The target was an acetyltransferase from Chthonomonas calidirosea.

Target sequence: MIAEDPWLAERSRLLERIKEAKPIAYPIRKPDAQLCVAIATPEEIPIVYDIMRIAFAEYTGKLDPPSGATLATLQDVQKTIQEGGAVLGRIEKQPVASAQFRVRPDHLYIGRLSVLPTCRGRGIASAVLNYMEYIARLLDRPQLRLGTRLSLPKNIALYRRHGFEIDAIVRPSTGADSIVWMVKSLSS

Starting minibinder sequence: MTFKQFDKEYDEYLDEHPELKPFFTEEGKRELYDKLMEKYPDKTDAELKDYMKLGIIIKAYDKKDN

Here is the predicted structure of the unmutated complex.
């Protein structure tokens, strides 16, 4: 046992608790359907990656600096989930959404929230965010945190509707688009 | 940042984001400027432009929800 960092031991326990997360079905619309959201298995990580790449492909050449999602490799995703995990959303077993998360000492970090372009506008992103809150509560994390682009106002509005508040705006060292860091406090 | 500078940046931003235009008036422009100068007296002009954009976004989508 390496006992150099109590957080690493605690994170290992929290990562095992992720295995206790259950699938949750959420109603979605246009047309009415059920979205089943669950923790992605290791064998499903390539699907998480593919959905991320498809969902972020529309931003290629449009964000400055470029989105890390358009530059990420499958190995980058595999490395990220070592500190957390990923989720998949399915309609009738077809994967249509994914997200990645990392477990931090004081929050659950949400990244790369992805919905296939053909499935947008149906409440899918909101359902995935609700599942992320479920995970955060399962792991006793007092906050959710994420970053989004100032140039993507609909995403800021989505997160505000879910109770996220602006924590900071950070200007890039290069490029023109700032990151809006947002936080949602849980279980007051 | 002077109001003249702000006025120019505000109009340029809305020209780039016409979907937000229906929610704003010239009176609202002055109100946002006054709030930013009061709330952020020590921010640079670049930072104030970011807070201007954020303020526009929040106001537009809060009105839409109300």
């Amino acid at each position: 046992m390496i006992a150099e960092d109590p957080w690493l031991a605690e994170r290992s326990r929290l990562l095992e608790r992720i295995k206790e997360a259950k699938p949750i079905a959420y109603p979605i619309r246009k047309p009415d359907a059920q979205l089943c959201v669950a923790i992605a298995t290791p064998e499903e990580i390539p699907i998480v990656y593919d959905i991320m790449r498809i969902a972020f492909a529309e931003y290629t050449g449009k964000l400055d600096p470029p989105s890390g999602a358009t530059l990420a490799t499958l190995q980058d995703v595999q490395k990220t989930i070592q500190e957390g995990g990923a989720v998949l959303g399915r309609i009738e077993k077809q994967p249509v959404a994914s997200a990645q998360f990392r477990v931090r000492p004081d929050h659950l970090y949400i990244g790369r929230l992805s919905v296939l372009p053909t499935c947008r506008g149906r409440g899918i992103a909101s359902a995935v965010l609700n599942y992320m809150e479920y995970i955060a509560r399962l792991l006793d994390r007092p906050q959710l945190r994420l970053g989004t682009r100032l140039s993507l106002p609909k995403n800021i509005a989505l997160y505000r509707r879910h109770g996220f508040e602006i924590d900071a705006i950070v200007r890039p060292s290069t490029g023109a688009d700032s990151i809006v860091w947002m936080v949602k406090s849980l279980s007051s | 940042m002077t109001f003249k500078q702000f006025d120019k940046e505000y109009d340029e931003y809305l020209d780039e984001h016409p979907e937000l235009k229906p929610f704003f008036t010239e009176e609202g422009k002055r109100e946002l400027y006054d709030k930013l100068m009061e709330k952020y007296p020590d921010k640079t002009d670049a930072e104030l432009k970011d807070y201007m954009k954020l303020g526009i976004i929040i106001k537009a989508y809060d009105k839409k929800d109300n």

All structures and binding outcomes described here were computed, and none was measured in an experiment.

## Trial 1: positions 50, 54 and 61

With p.Asp50Thr/p.Leu54Trp/p.Tyr61Ser, predicted affinity fell sharply from that of the starting design. All three sites lay in the binder's fourth helix. Asp50 had formed a salt bridge with target Arg171 and a hydrogen bond with Ser178. Leu54 had rested against target Ile156, Ile166 and Ile169, and Tyr61 against Pro153, Lys154 and Ala157. The mutant could not be placed reliably on the target, so lost charge, added bulk and a lost ring were all possible causes.

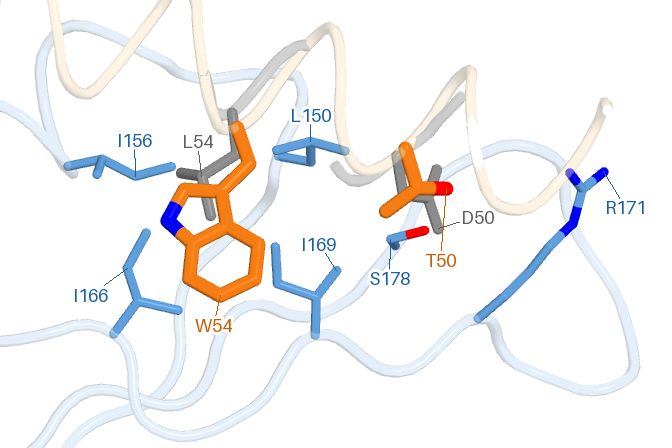
Binder mutations p.Leu54Trp/p.Asp50Thr near target Leu150, Ile156, Ile166, Ile169, Arg171 and Ser178, with old side chains gray, new ones orange and target residues blue. The close-ups each come from a single predicted structure, whose polar contacts are dashed; only those that persist from model to model count as bonds in the text.

## Trial 2: position 58

Predicted affinity fell with p.Ile58Phe. In the fourth helix, Ile58 had leaned on target Arg160. The phenylalanine kept that contact and also reached Ile156 and Ile166, while binder Leu54 picked up target Leu150. The extra contacts did not explain the decline, though a rigid ring may have fitted less comfortably than an aliphatic chain.

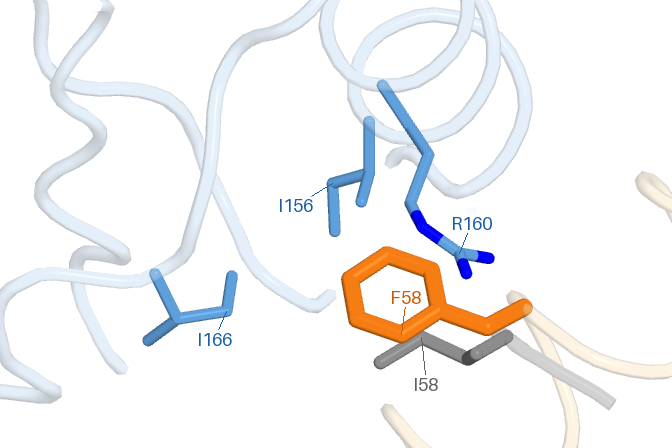
Binder p.Ile58Phe with target Ile156, Arg160 and Ile166.

## Trial 3: positions 46, 50 and 58

The combination p.Ala46Gly/p.Asp50Asn/p.Ile58Met brought a steep fall in predicted affinity, and no dependable binding arrangement emerged. Binder Ala46 and Asp50 had both engaged target Arg171, and Ile58 had met Arg160. Asparagine resembles aspartate but lacks the charge for a salt bridge, and glycine tends to loosen a helix. Either might have mattered, as might the methionine.

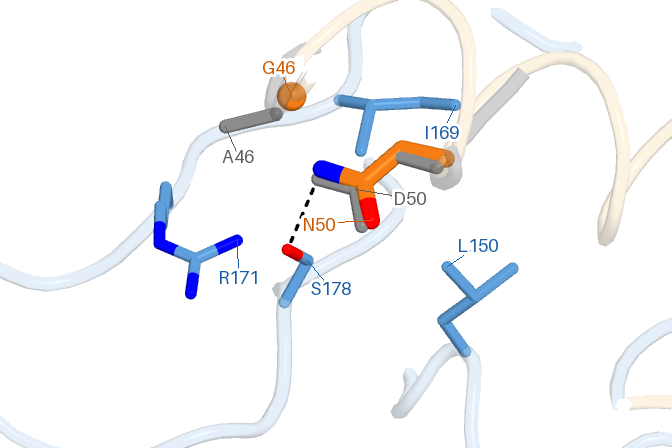
Binder p.Asp50Asn/p.Ala46Gly with target Leu150, Ile169, Arg171 and Ser178.

## Trial 4: position 53

After p.Lys53Ile, predicted affinity was essentially unchanged. Both the old and new side chains at this fourth-helix site lay against target Leu150, suggesting that the lysine had contributed through its hydrocarbon stem rather than its charge. The starting sequence remained the working design.

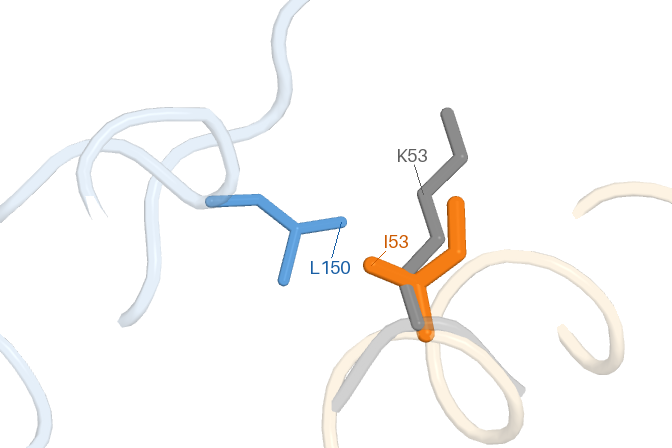
Binder p.Lys53Ile beside target Leu150.

## Trial 5: positions 47, 50 and 58

Predicted affinity dropped heavily with p.Glu47Trp/p.Asp50Ile/p.Ile58Val. Binder Glu47 had only grazed target Arg171, whereas Asp50 had paired with it directly. The mutations removed both acids from that stretch of the fourth helix and shortened the side chain facing target Arg160. Losing the salt bridge was a plausible cause, but the complex was too uncertain to show new contacts, and no mutation was isolated.

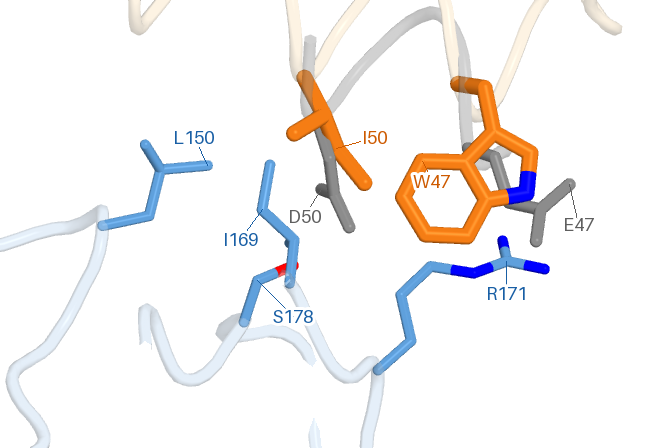
Binder p.Asp50Ile/p.Glu47Trp with target Leu150, Ile169, Arg171 and Ser178.

## Trial 6: position 20

With p.Leu20Phe, predicted affinity rose. Leu20, in the binder's second helix, had made no lasting contact with the target. The phenylalanine reached target Pro153, which binder Ile57 and Tyr61 already bordered. Aromatic rings sit well against proline, so the gain probably came from extending this nonpolar patch. The mutant became the working design.

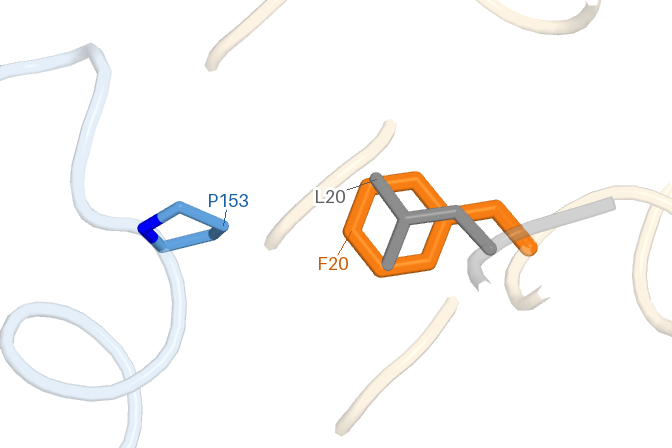
Binder p.Leu20Phe beside target Pro153.

## Trial 7: position 58

Made in the design carrying Phe20, p.Ile58Phe lowered predicted affinity. The ring retained the isoleucine's contact with target Arg160 and added Ile166. As in trial 2, touching more of the target did not help, which suggested that this site was poorly suited to the ring in either background.

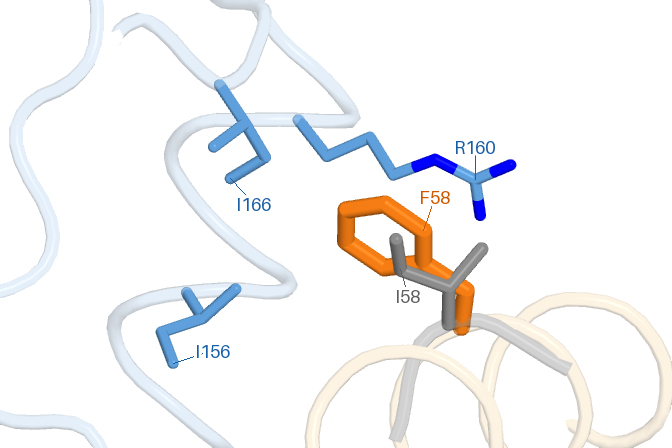
Binder p.Ile58Phe among target Ile156, Arg160 and Ile166.

## Trial 8: positions 12, 53 and 64

A rise in predicted affinity followed p.Glu12Lys/p.Lys53Ile/p.Lys64Met. Binder position 12, in the first helix, and position 64, in the fourth, had no persistent target contact before or after. Ile53 met target Leu150 as the lysine had, a swap that had been neutral alone in trial 4. The contacts thus left the gain unexplained, and no single mutation could be credited. All three joined Phe20 in the working design.

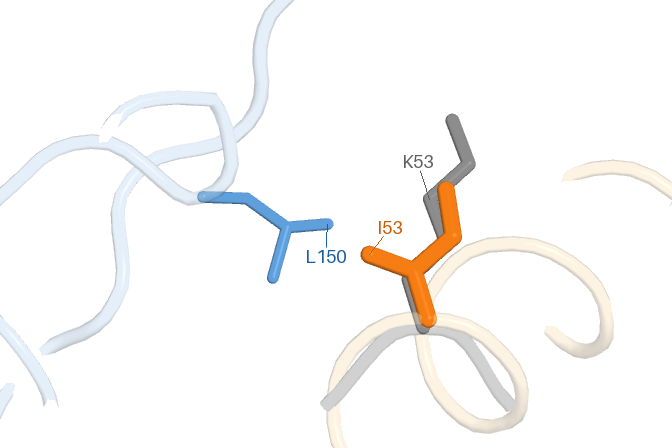
Binder p.Lys53Ile next to target Leu150.

## Trial 9: position 58

The mutation p.Ile58Leu left predicted affinity about level. Leucine took over the isoleucine's contact with target Arg160. The two are alike in size and hydrophobicity, so the exact branching seemed to matter little. The working design kept Ile58.

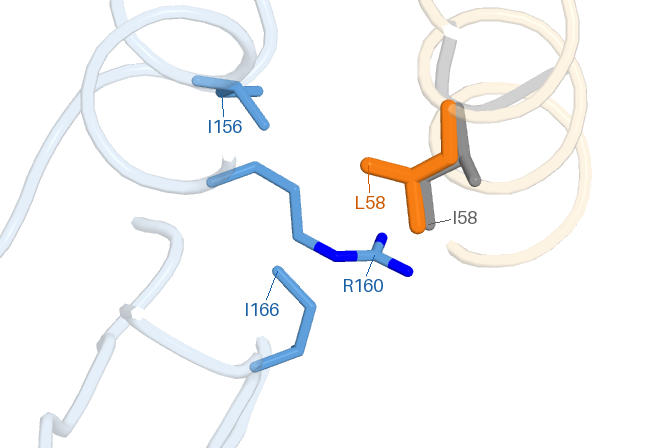
Binder p.Ile58Leu with target Ile156, Arg160 and Ile166.

## Trial 10: position 16

Predicted affinity held steady with p.Glu16Lys. Neither side chain at this first-helix position engaged the target consistently, so the reversed charge apparently had no partner to attract or repel. It was not carried forward.

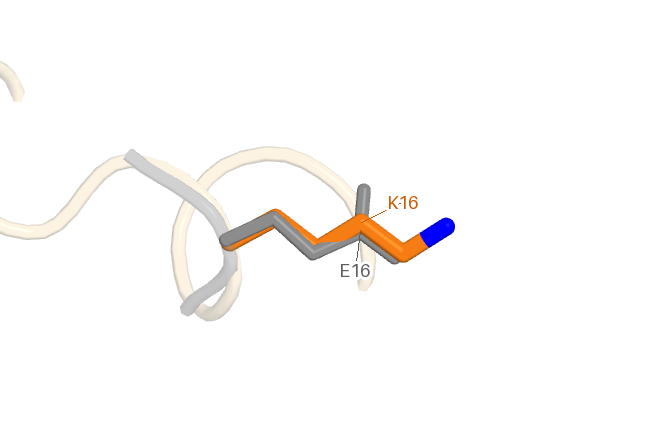
Binder p.Glu16Lys, with no target residue near enough to be drawn.

## Trial 11: position 3

For p.Phe3Trp, predicted affinity stayed much the same. This site near the start of the binder's first helix made no stable target contact with either ring, so the added aromatic surface presumably went unused. Phe3 was retained.

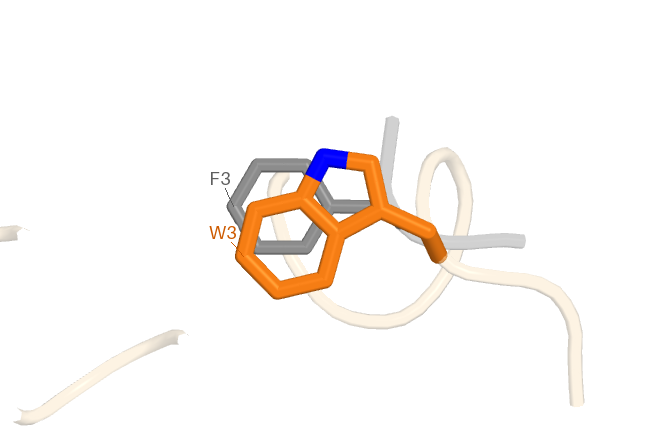
Binder p.Phe3Trp, with no target residue close enough to appear.

## Trial 12: positions 17, 48 and 49

Little happened to predicted affinity with p.His17Arg/p.Leu48Ile/p.Lys49Val. His17, in a binder loop, had just brushed target Pro153, and the arginine made no regular contact. Positions 48 and 49 belonged to the fourth helix but did not engage the target in either version. The set seemed to leave the main interface alone and was not adopted.

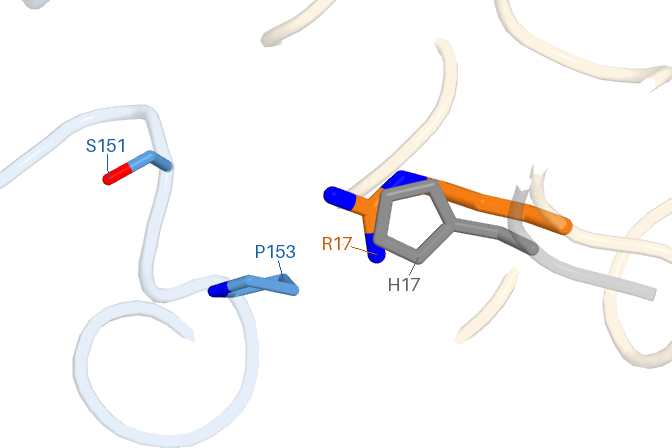
Binder p.His17Arg near target Ser151 and Pro153.

## Trial 13: position 50

On its own, p.Asp50His caused a large fall in predicted affinity. The histidine still touched target Leu150 and Arg171 and hydrogen-bonded to Ser178, and binder Leu54 gained a contact with Leu150. However, the salt bridge to Arg171 disappeared, along with the contact with Ile169. This pointed to the negative charge as the aspartate's key contribution, consistent with trials 1, 3 and 5, although histidine's greater bulk may also have counted.

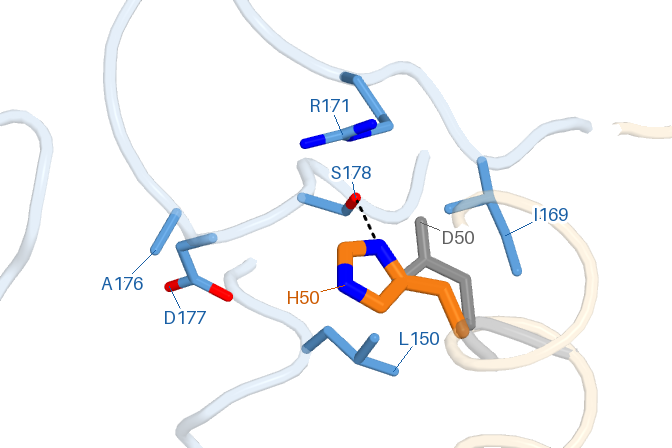
Binder p.Asp50His with target Leu150, Ile169, Arg171, Ala176, Asp177 and Ser178.

## Trial 14: position 65

Predicted affinity hardly moved with p.Asp65Glu. In the working design, Asp65 formed a salt bridge from the end of the fourth helix to target Arg161. The longer glutamate preserved it and also lay against the arginine. Either acid appeared to serve, and Asp65 stayed.

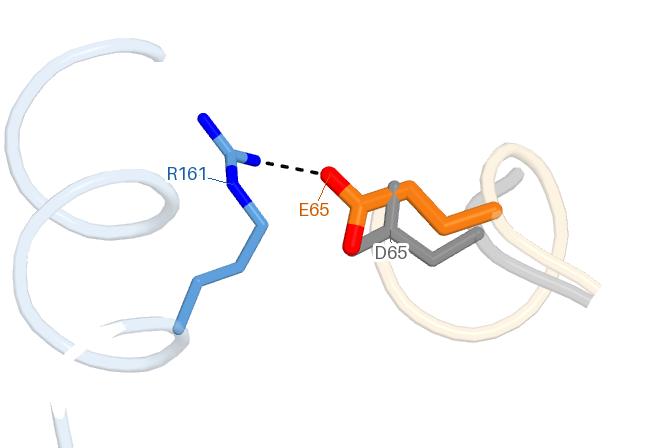
Binder p.Asp65Glu beside target Arg161.

## Trial 15: positions 13, 50 and 54

Under p.Tyr13Leu/p.Asp50Tyr/p.Leu54Gly, predicted affinity plunged, and the binder found no trustworthy placement. Tyr13, in its first helix, had been only marginally in touch with target Pro153. Asp50 had supplied the salt bridge to Arg171, and Leu54 had covered target Ile166 and Ile169, which glycine has no side chain to do. These last two losses seemed the likelier causes, but their shares could not be separated.

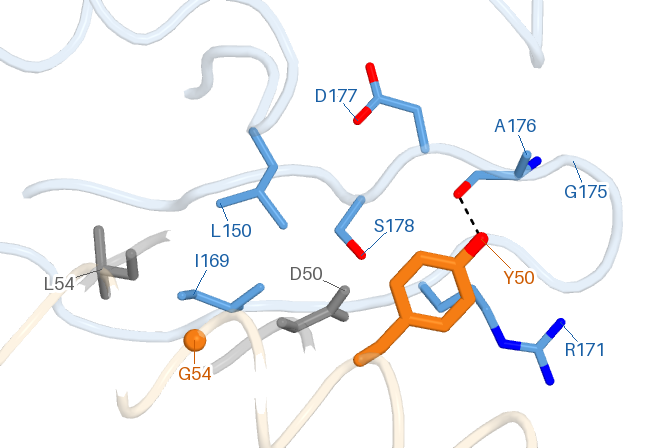
Binder p.Asp50Tyr/p.Leu54Gly with target Leu150, Ile169, Arg171, Gly175, Ala176, Asp177 and Ser178.

## Trial 16: position 58

The single mutation p.Ile58Gln sent predicted affinity far down. Glutamine still met target Arg160, so the contacts alone gave no explanation. The site may have relied on nonpolar contact with the arginine's hydrocarbon stem, which a polar amide would supply poorly. That reading fitted leucine's tolerance, while phenylalanine's decline suggested that shape mattered too.

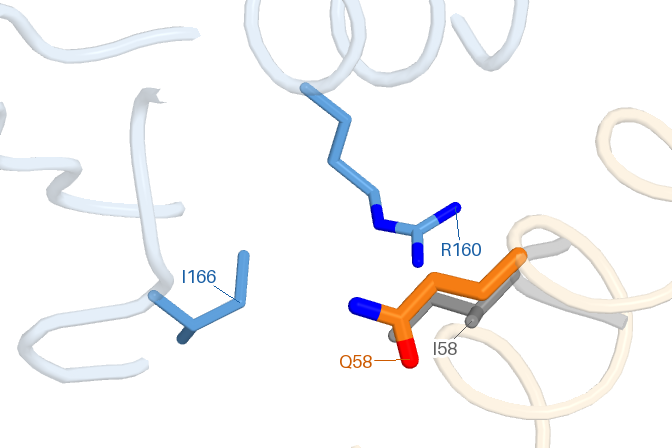
Binder p.Ile58Gln with target Arg160 and Ile166.

## Trial 17: position 53

With p.Ile53Leu, predicted affinity showed no real shift. Leucine rested against target Leu150, as isoleucine and lysine had, so any of these hydrocarbon chains seemed adequate. The working design kept Ile53.

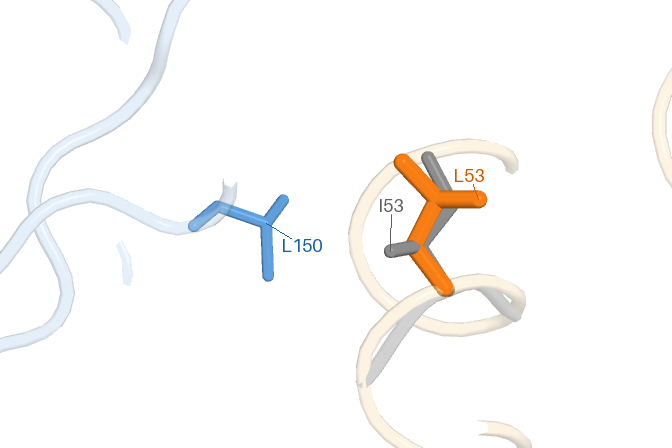
Binder p.Ile53Leu beside target Leu150.

## The final design

The best design was the one from trial 8, carrying p.Glu12Lys/p.Leu20Phe/p.Lys53Ile/p.Lys64Met. Its predicted affinity was far above that of the start, and its interface was modelled with confidence.

Final sequence: MTFKQFDKEYDKYLDEHPEFKPFFTEEGKRELYDKLMEKYPDKTDAELKDYMILGIIIKAYDKMDN

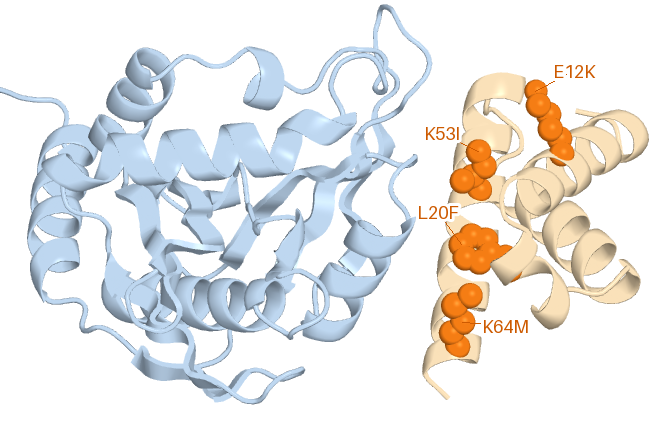
The whole final complex, with the target pale blue, the binder pale orange and side chains that differ from the start as orange spheres.

## What the predictions favored

The predictions favored a helix that laid nonpolar side chains across the target's hydrophobic patch and offered acids to the arginines around it. Binder Asp50 stood out, pairing with target Arg171 and hydrogen-bonding to Ser178, while the backbone of binder Ala46 also hydrogen-bonded to Arg171. Every design lacking Asp50 fell steeply in predicted affinity, though only histidine was tested alone. Binder Asp62, never varied, paired with target Arg160, and either acid at position 65 paired with Arg161.

In the nonpolar middle, binder Tyr51 met target Ile169, Leu54 met Ile166 and Ile169, Ile57 met Pro153 and Ile156, and Tyr61 met Pro153, Lys154 and Ala157. None of these was mutated singly, so the case for keeping them rested mainly on their contacts. Position 58 favored isoleucine or leucine against target Arg160, whereas position 53 accepted lysine, isoleucine or leucine against Leu150. Phenylalanine at position 20, reaching target Pro153, was the only single mutation that raised predicted affinity.

The predictions argued against removing the acid at position 50, placing phenylalanine or glutamine at position 58, or assuming that more contacts meant a better design.